Editing a minibinder against the molybdopterin synthase sulfur carrier subunit

The target is the bacterial molybdopterin synthase sulfur carrier subunit.

Target sequence: MIKIKFYSLLRWELKCSELDIDATGISIREVINEAEKKIGKKIFHLITDAEAKLSRGTIILINGRNIVHLQEFATIVRSDDLISIFPPGGGG

Starting binder sequence: PSVKEIIREIILFLKRLYKKGADLKTFRSVFKIAMKILKKQVKKEDTEKSRLAYEEFENMFKIFLESMKKAKNPEDVLSSMHLYFFQ

The predicted pose of the binder on its target:
Amino acid sequence: MIKIKFYSLLRWELKCSELDIDATGISIREVINEAEKKIGKKIFHLITDAEAKLSRGTIILINGRNIVHLQEFATIVRSDDLISIFPPGGGG
Amino acid sequence: PSVKEIIREIILFLKRLYKKGADLKTFRSVFKIAMKILKKQVKKEDTEKSRLAYEEFENMFKIFLESMKKAKNPEDVLSSMHLYFFQ
Repeated sequence: MIKIKFYSLLRWELKCSELDIDATGISIREVINEAEKKIGKKIFHLITDAEAKLSRGTIILINGRNIVHLQEFATIVRSDDLISIFPPGGGG
Repeated sequence: PSVKEIIREIILFLKRLYKKGADLKTFRSVFKIAMKILKKQVKKEDTEKSRLAYEEFENMFKIFLESMKKAKNPEDVLSSMHLYFFQ
């Protein structure tokens, strides 16, 4: 299972702090799509800008690695990976 | 100083300790002290913004401690903390 942890205001917006996705070998973008289906709420729009790029101030970690140092939303995630998502900070 | 200013100073201090090769025990001690100092200032400010910053910092610091414990990407977590709070 891929595990996603949502932090800060994202938890309140989604009414969800943590989610498991039964998948492997899919991109972060696809993991987010599956999470949206599972909870019935938009996630991608909360963490991206108008050009569908990661919004300023958002941090996404895969096992502690920041996706900006990987392939961003195209980064492949495997079973047992932990994804941590921090939305733009409350003071900016 | 504000909650955010204190957080920023703590992050700079963590980066210096990391460069010097400080161990997990040291970072755990810093965590306890840092959260006490921040909690006090959060109560003074009494704003949702300061409570959120405290929670965000606490959670990222815990991820950093876990990365140190497992020897998985602690430097990357620390730089992400810097990016998050220095914007």

Every structure and outcome here is a computed prediction, and none has been measured.

Design 1. Assuming the V77H variant were built, would it beat the starting binder, our first baseline? Prediction: Probably not; it would fall far short. V77, on binder helix 4, rests against target G64. With histidine, the complex cannot be modelled reliably. A larger, polar ring may not fit so close to the target's backbone. V77 stays.

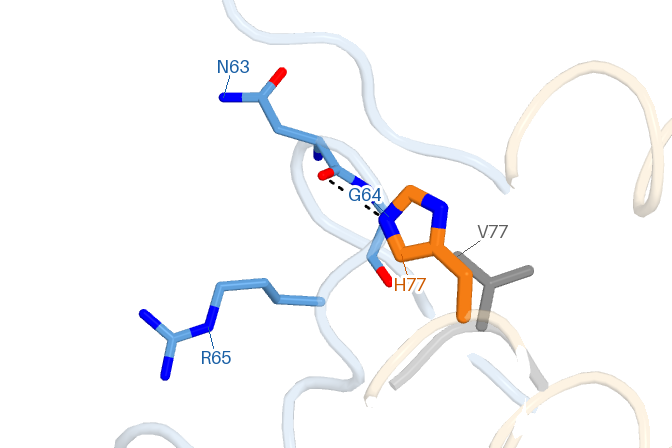
V77H near target N63, G64 and R65, with the old side chain in gray, the new one in orange and target residues in blue. These views use one predicted model apiece and draw its polar contacts as dashes; only those that persist from model to model count as bonds in the text.

Design 2. Would K49E, L52R and L83S together be a gain or a loss for binding? Prediction: A loss. On binder helix 3, R52 keeps leucine's contact with target L9 but not G90, while position 49 only grazes the target's glycine tail either way. On helix 4, S83 gives up light contact with target I59 and N66. Removing hydrophobic surface may be the cost, and all three edits are dropped.

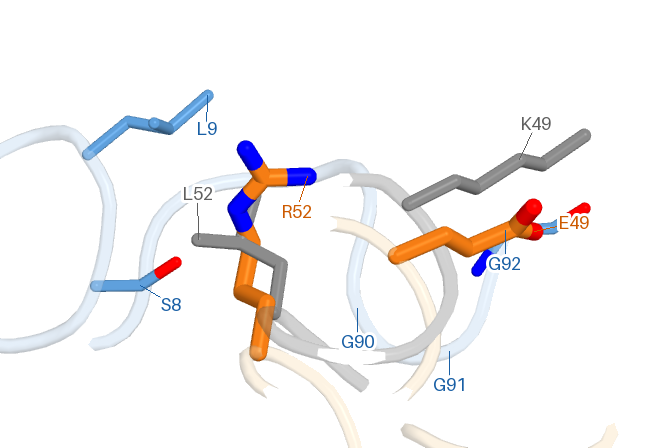
L52R and K49E beside target S8, L9 and G90 to G92.

Design 3. Say we engineer M60F into the binder. Gain, loss, or no real change in binding? Prediction: Gain. On helix 3, methionine lies against target I59 and F86. Phenylalanine meets target L61 and F86, and binder L83 settles onto target I59. A broad, rigid ring probably suits these hydrophobic strand residues. M60F joins the baseline.

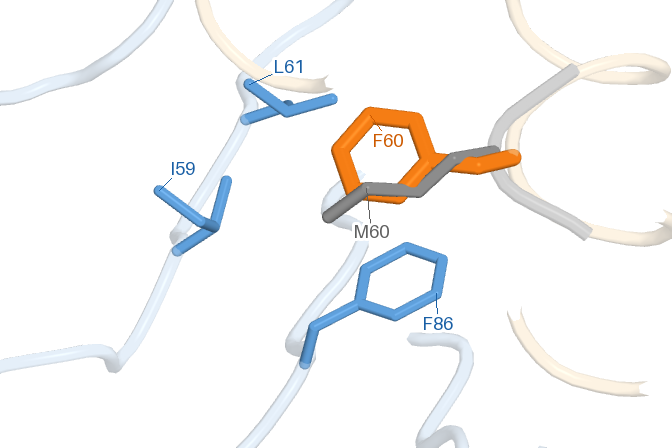
M60F with target I59, L61 and F86.

Design 4. Evaluate L52F: better binder, worse binder, or equivalent? Prediction: Worse binder. The ring keeps leucine's contacts with target S8 and L9 and adds W12, while binder S80 gains contact with target I59. These added contacts do not explain the decline. The baseline keeps L52.

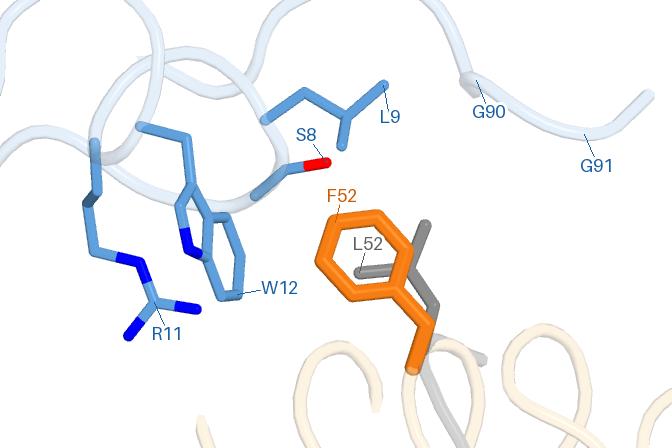
L52F among target S8, L9, R11, W12, G90 and G91.

Design 5. If the N73S variant were built, would it outperform the baseline? Prediction: Probably not; it would fall short. In a binder loop, N73 hydrogen-bonds to the backbone of target N63 and lies against G64 and R65. Serine retains only the R65 contact, probably because it is too short to reach the rest. Binder L83 also leaves target I59, though binder F60 picks it up. N73 stays.

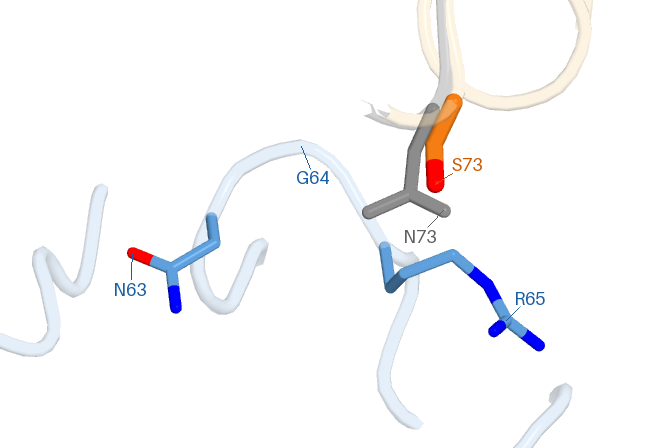
N73S beside target N63, G64 and R65.

Design 6. Would combining L52S, N59L and F85N help or hurt binding? Prediction: A large loss. In the baseline, binder L52 contacts target S8 and L9, binder N59 on helix 3 contacts target Y7, and F85 on helix 4 has no lasting target contact. The variant yields no reliable bound structure, so contacts cannot show which edit matters. None is kept.

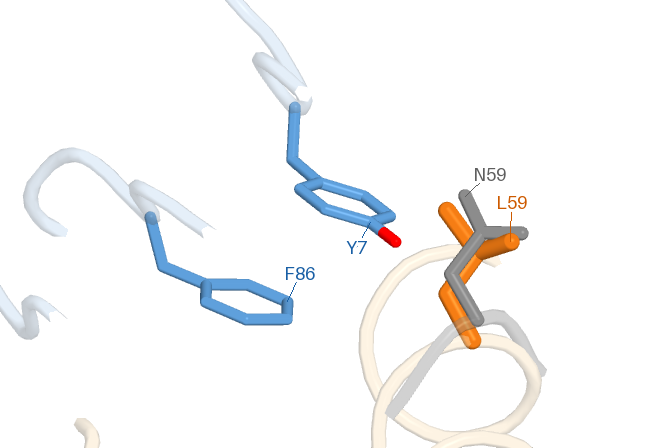
N59L with target Y7 and F86.

Design 7. Say we introduce A53L. Gain, loss, or no real change? Prediction: Gain. Alanine at this helix 3 position makes no consistent contact, whereas leucine reaches target G90. The longer side chain may give the flexible glycine tail a surface to lie on. Although binder D76 loses its packing against target R65, A53L enters the baseline.

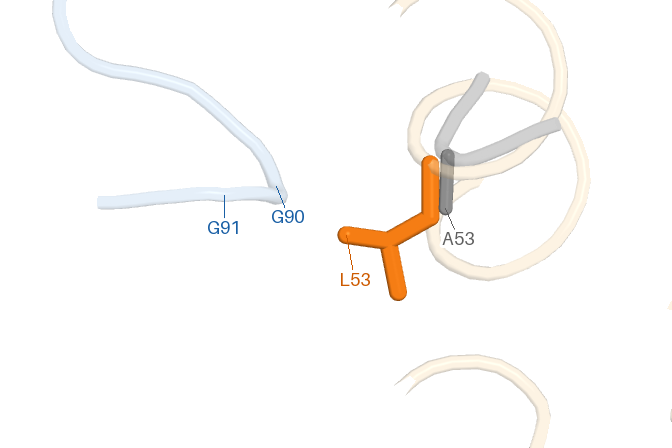
A53L next to target G90 and G91.

Design 8. Evaluate L52F with S67N: better, worse, or equivalent? Prediction: A much worse binder. F52 adds target S8 to leucine's L9 contact. On helix 3, N67 brushes target N63 and G64, where serine has no lasting contact. Nothing in these small changes accounts for so large a drop, and the baseline stands.

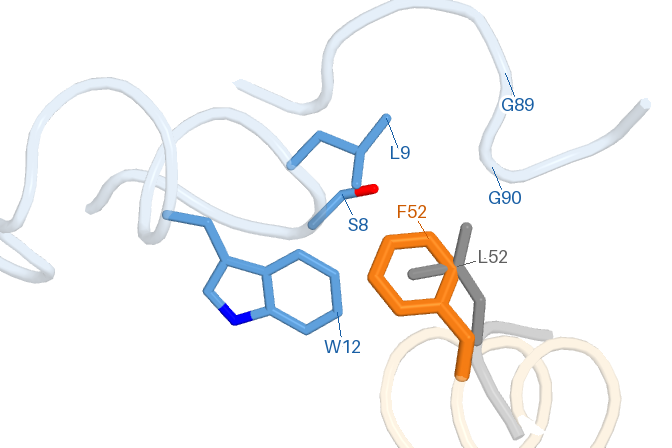
L52F with target S8, L9, W12, G89 and G90.

Design 9. Assuming F85Q were built, would it beat the baseline? Prediction: Probably not; it would fall far short. Binder F85 only grazes target G91. Glutamine loses that touch, and binder N73 loses its packing against target G64. The ring may instead support the binder's own fold, though the interface contacts cannot establish this. F85 stays.

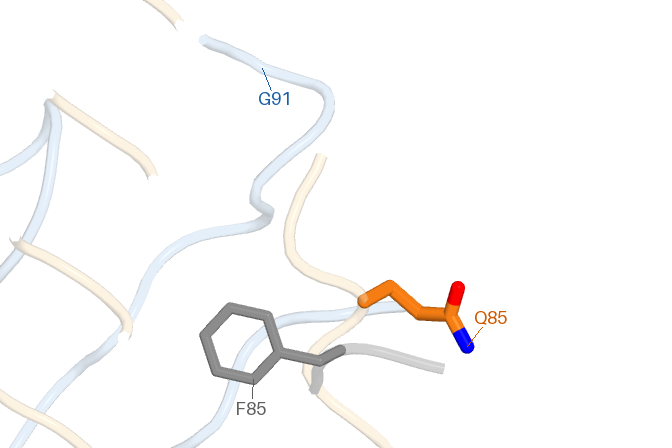
F85Q near target G91.

Design 10. Would L52V plus E56Q be a gain or a loss? Prediction: A large loss. Valine gives up leucine's contact with target L9 and merely skims S8. One turn along helix 3, Q56 keeps glutamate's hydrogen bond to target S8 but loses the one to the G90 backbone. Either the shorter side chain or the missing carboxylate could be responsible. Both edits are discarded.

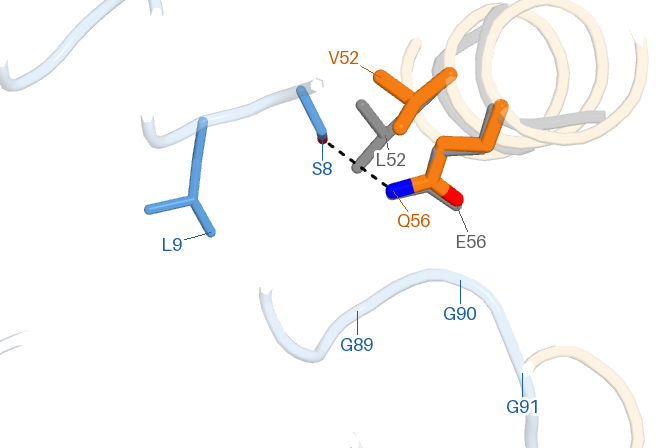
E56Q and L52V with target S8, L9 and G89 to G91.

Design 11. Say we engineer in E48M, L52F and S67N. Gain, loss, or no real change? Prediction: A large loss. Position 48, on helix 3, has no stable target contact before or after. F52 keeps target L9 and adds W12, while N67 lightly touches target N63 and G64. The contacts offer no clear cause, and the baseline is unchanged.

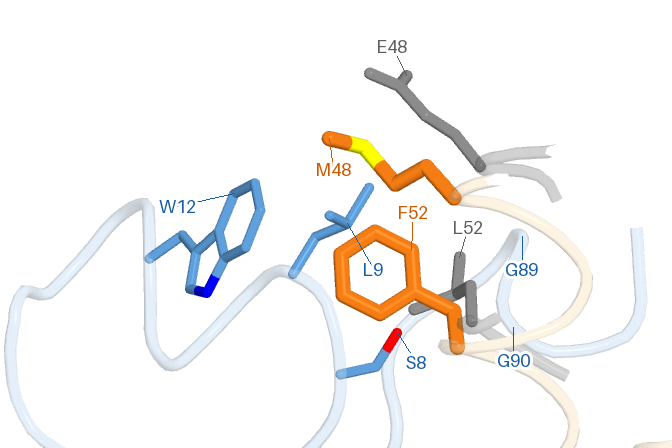
L52F and E48M with target S8, L9, W12, G89 and G90.

Design 12. Evaluate E48M, S67N and D76E together: better, worse, or equivalent? Prediction: Better binder. M48 and N67 behave as in design 11. On helix 4, D76 only skims target G64 and R65, but E76 lies against R65 and N66 and hydrogen-bonds to H69 and the N66 backbone. Glutamate's extra reach is a plausible explanation, although D76E is not tested alone. All three edits carry forward.

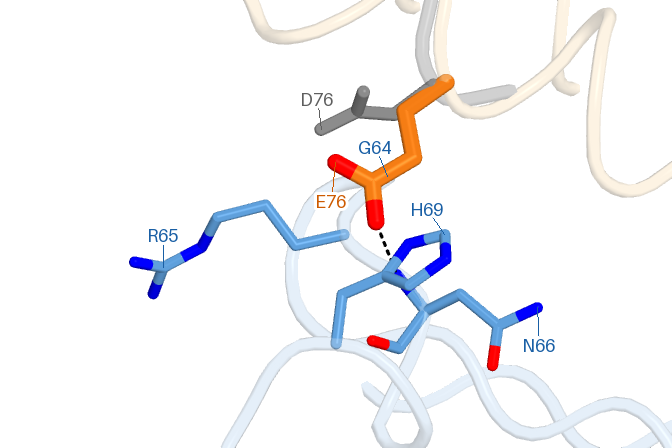
D76E with target G64, R65, N66 and H69.

Design 13. If a variant with L52F and N59G were built, would it beat the baseline? Prediction: Most likely, yes. F52 keeps target S8 and L9 and trades G89 for G90 and G91. G59 retains only a trace of asparagine's contact with target Y7 and F86. Binder E56 now reaches target F86 and binder E76 forms a salt bridge with target R65, though binder N73 loses its bond to target N63. Removing the side chain at 59 may let helix 3 settle in a way that accommodates the ring, but the baseline has also changed since the earlier L52F designs. Both edits are kept.

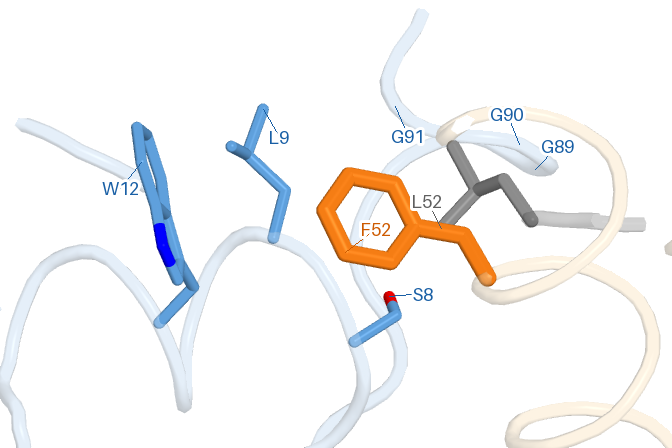
L52F beside target S8, L9, W12 and G89 to G91.

Design 14. Would F52H with E56S be a gain or a loss? Prediction: A loss. H52 hydrogen-bonds to target S8 and the backbone of G89 and G90, and also contacts W12. S56, however, loses glutamate's bonds to target S8 and G90, and binder Y84 lets go of target G89. The new bonds apparently do not make up for what is lost. Neither edit is kept.

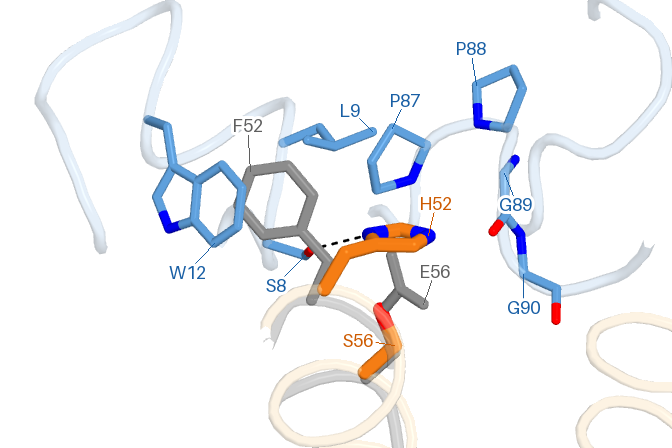
F52H and E56S with target S8, L9, W12 and P87 to G90.

Design 15. Say we make F60M and L83Y. Gain, loss, or no real change? Prediction: Loss. M60 keeps target I59 and F86 but loses L61, as does binder I63. Y83 contacts target I59 just as leucine does. Design 3 suggests that removing the ring at 60 contributes, although tyrosine may also matter. The baseline holds.

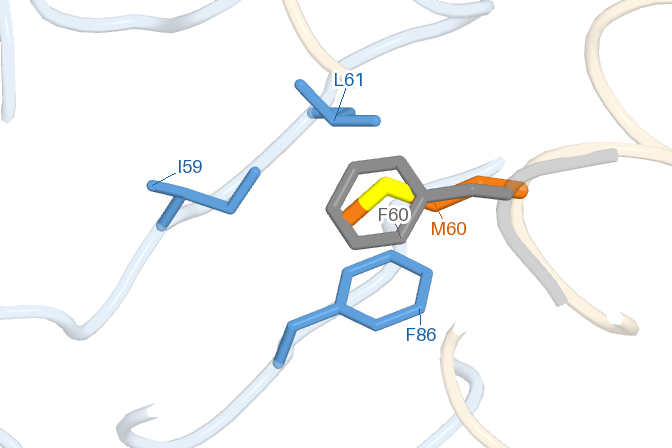
F60M with target I59, L61 and F86.

Design 16. Evaluate F52I: better, worse, or equivalent? Prediction: Worse binder. Isoleucine contacts target L9 and W12 but gives up S8, G90 and G91. Binder K49 and E56 also lose packing against the tail. The shorter, branched side chain seems unable to span from target L9 to those glycines. F52 stays.

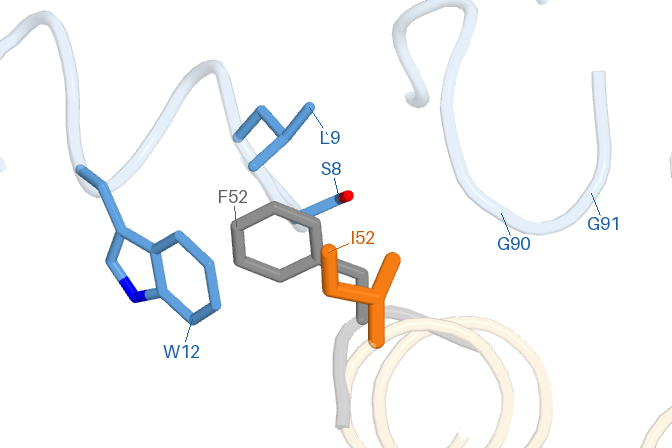
F52I among target S8, L9, W12, G90 and G91.

Design 17. Assuming L53K were built, would it outperform the baseline? Prediction: Probably not; it would fall short. Leucine sits against target G90, whereas lysine only brushes G89 to G92, and binder F52 loses its tail contacts. A flexible, charged side chain is probably a poorer support for the tail. L53 stays.

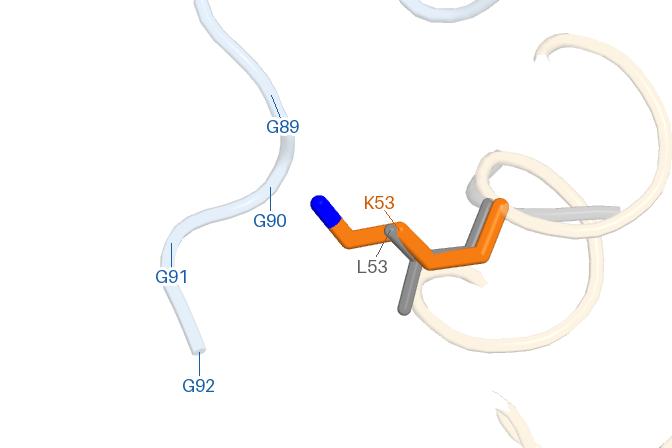
L53K alongside target G89 to G92.

Design 18. Would S80G be a gain or a loss for binding? Prediction: A loss. On helix 4, serine lightly touches target I59, L61 and N66, and glycine skims only I59. Binder E76 loses its bond to target N66, and binder I63 and N73 lose packing too. Glycine may loosen the helix or leave a gap here. S80 stays.

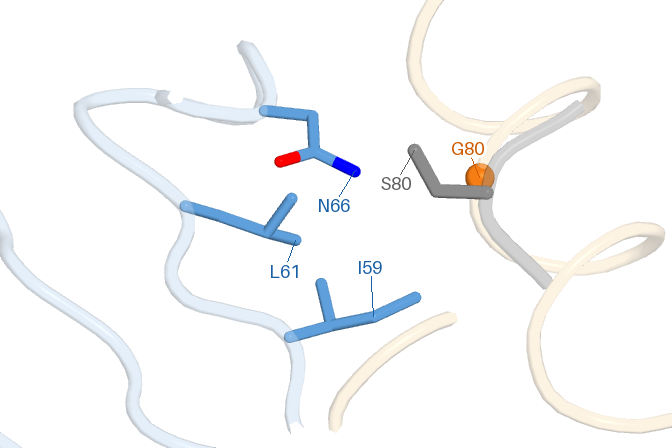
S80G with target I59, L61 and N66.

Design 19. Say we engineer in K49E and F52R. Gain, loss, or no real change? Prediction: Loss. E49 loses lysine's contact with target G90. R52 keeps target S8 and L9 but swaps packing against G90 and G91 for a hydrogen bond to the G89 backbone. Binder E56 and Y84 lose their bonds to target G90 and G89 respectively, suggesting a looser hold on the tail. Both edits are dropped.

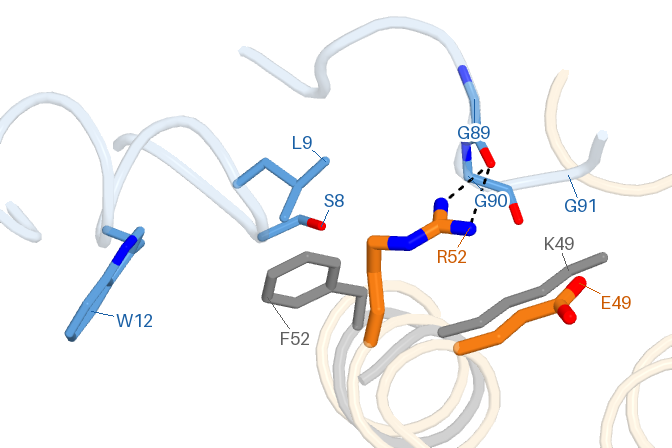
F52R and K49E with target S8, L9, W12 and G89 to G91.

The best overall is design 13, which is predicted to bind far better than the start. It carries E48M, L52F, A53L, N59G, M60F, S67N and D76E.

Final sequence: PSVKEIIREIILFLKRLYKKGADLKTFRSVFKIAMKILKKQVKKEDTMKSRFLYEEFEGFFKIFLENMKKAKNPEEVLSSMHLYFFQ

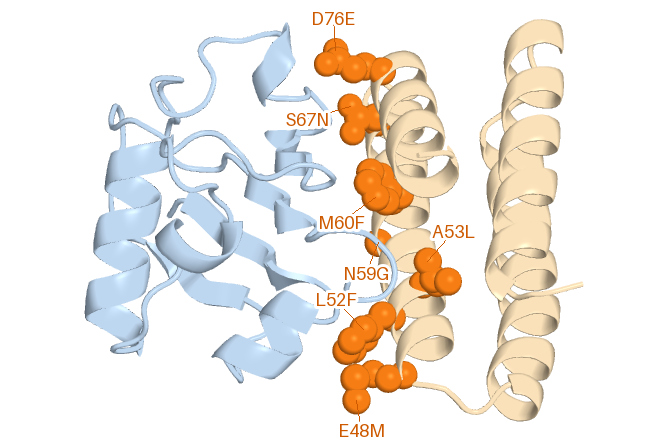
The whole final complex, with the target in pale blue, the binder in pale orange and side chains that differ from the start as orange spheres.

What does this target want from a binder? The predictions favor hydrophobic cover over target I59, L61 and F86, supplied by binder F60, I63, L83 and Y84, with phenylalanine preferred to methionine at 60. Along the target's glycine tail, they favor nonpolar support from binder L53 and hydrogen bonds from binder E56 and Y84 to the exposed backbone. Nearby, binder E55 pairs with target R11. Binder position 52 does best with a sizeable hydrophobic side chain against target L9, but the choice depends on context: phenylalanine improves on leucine only in the design that also introduces N59G.

Around target N63 to N66, the predictions favor polar side chains with enough reach, namely binder E76 and N73, beside a compact V77. Binder N67 also bonds to this loop in the final model, though neither it nor M48 has a separately shown benefit.

The predictions argue against histidine at binder position 77, lysine at 53, serine at 73 and glycine at 80, and both designs that replace E56 fare worse. They also favor keeping F85, even though it makes little contact with the target.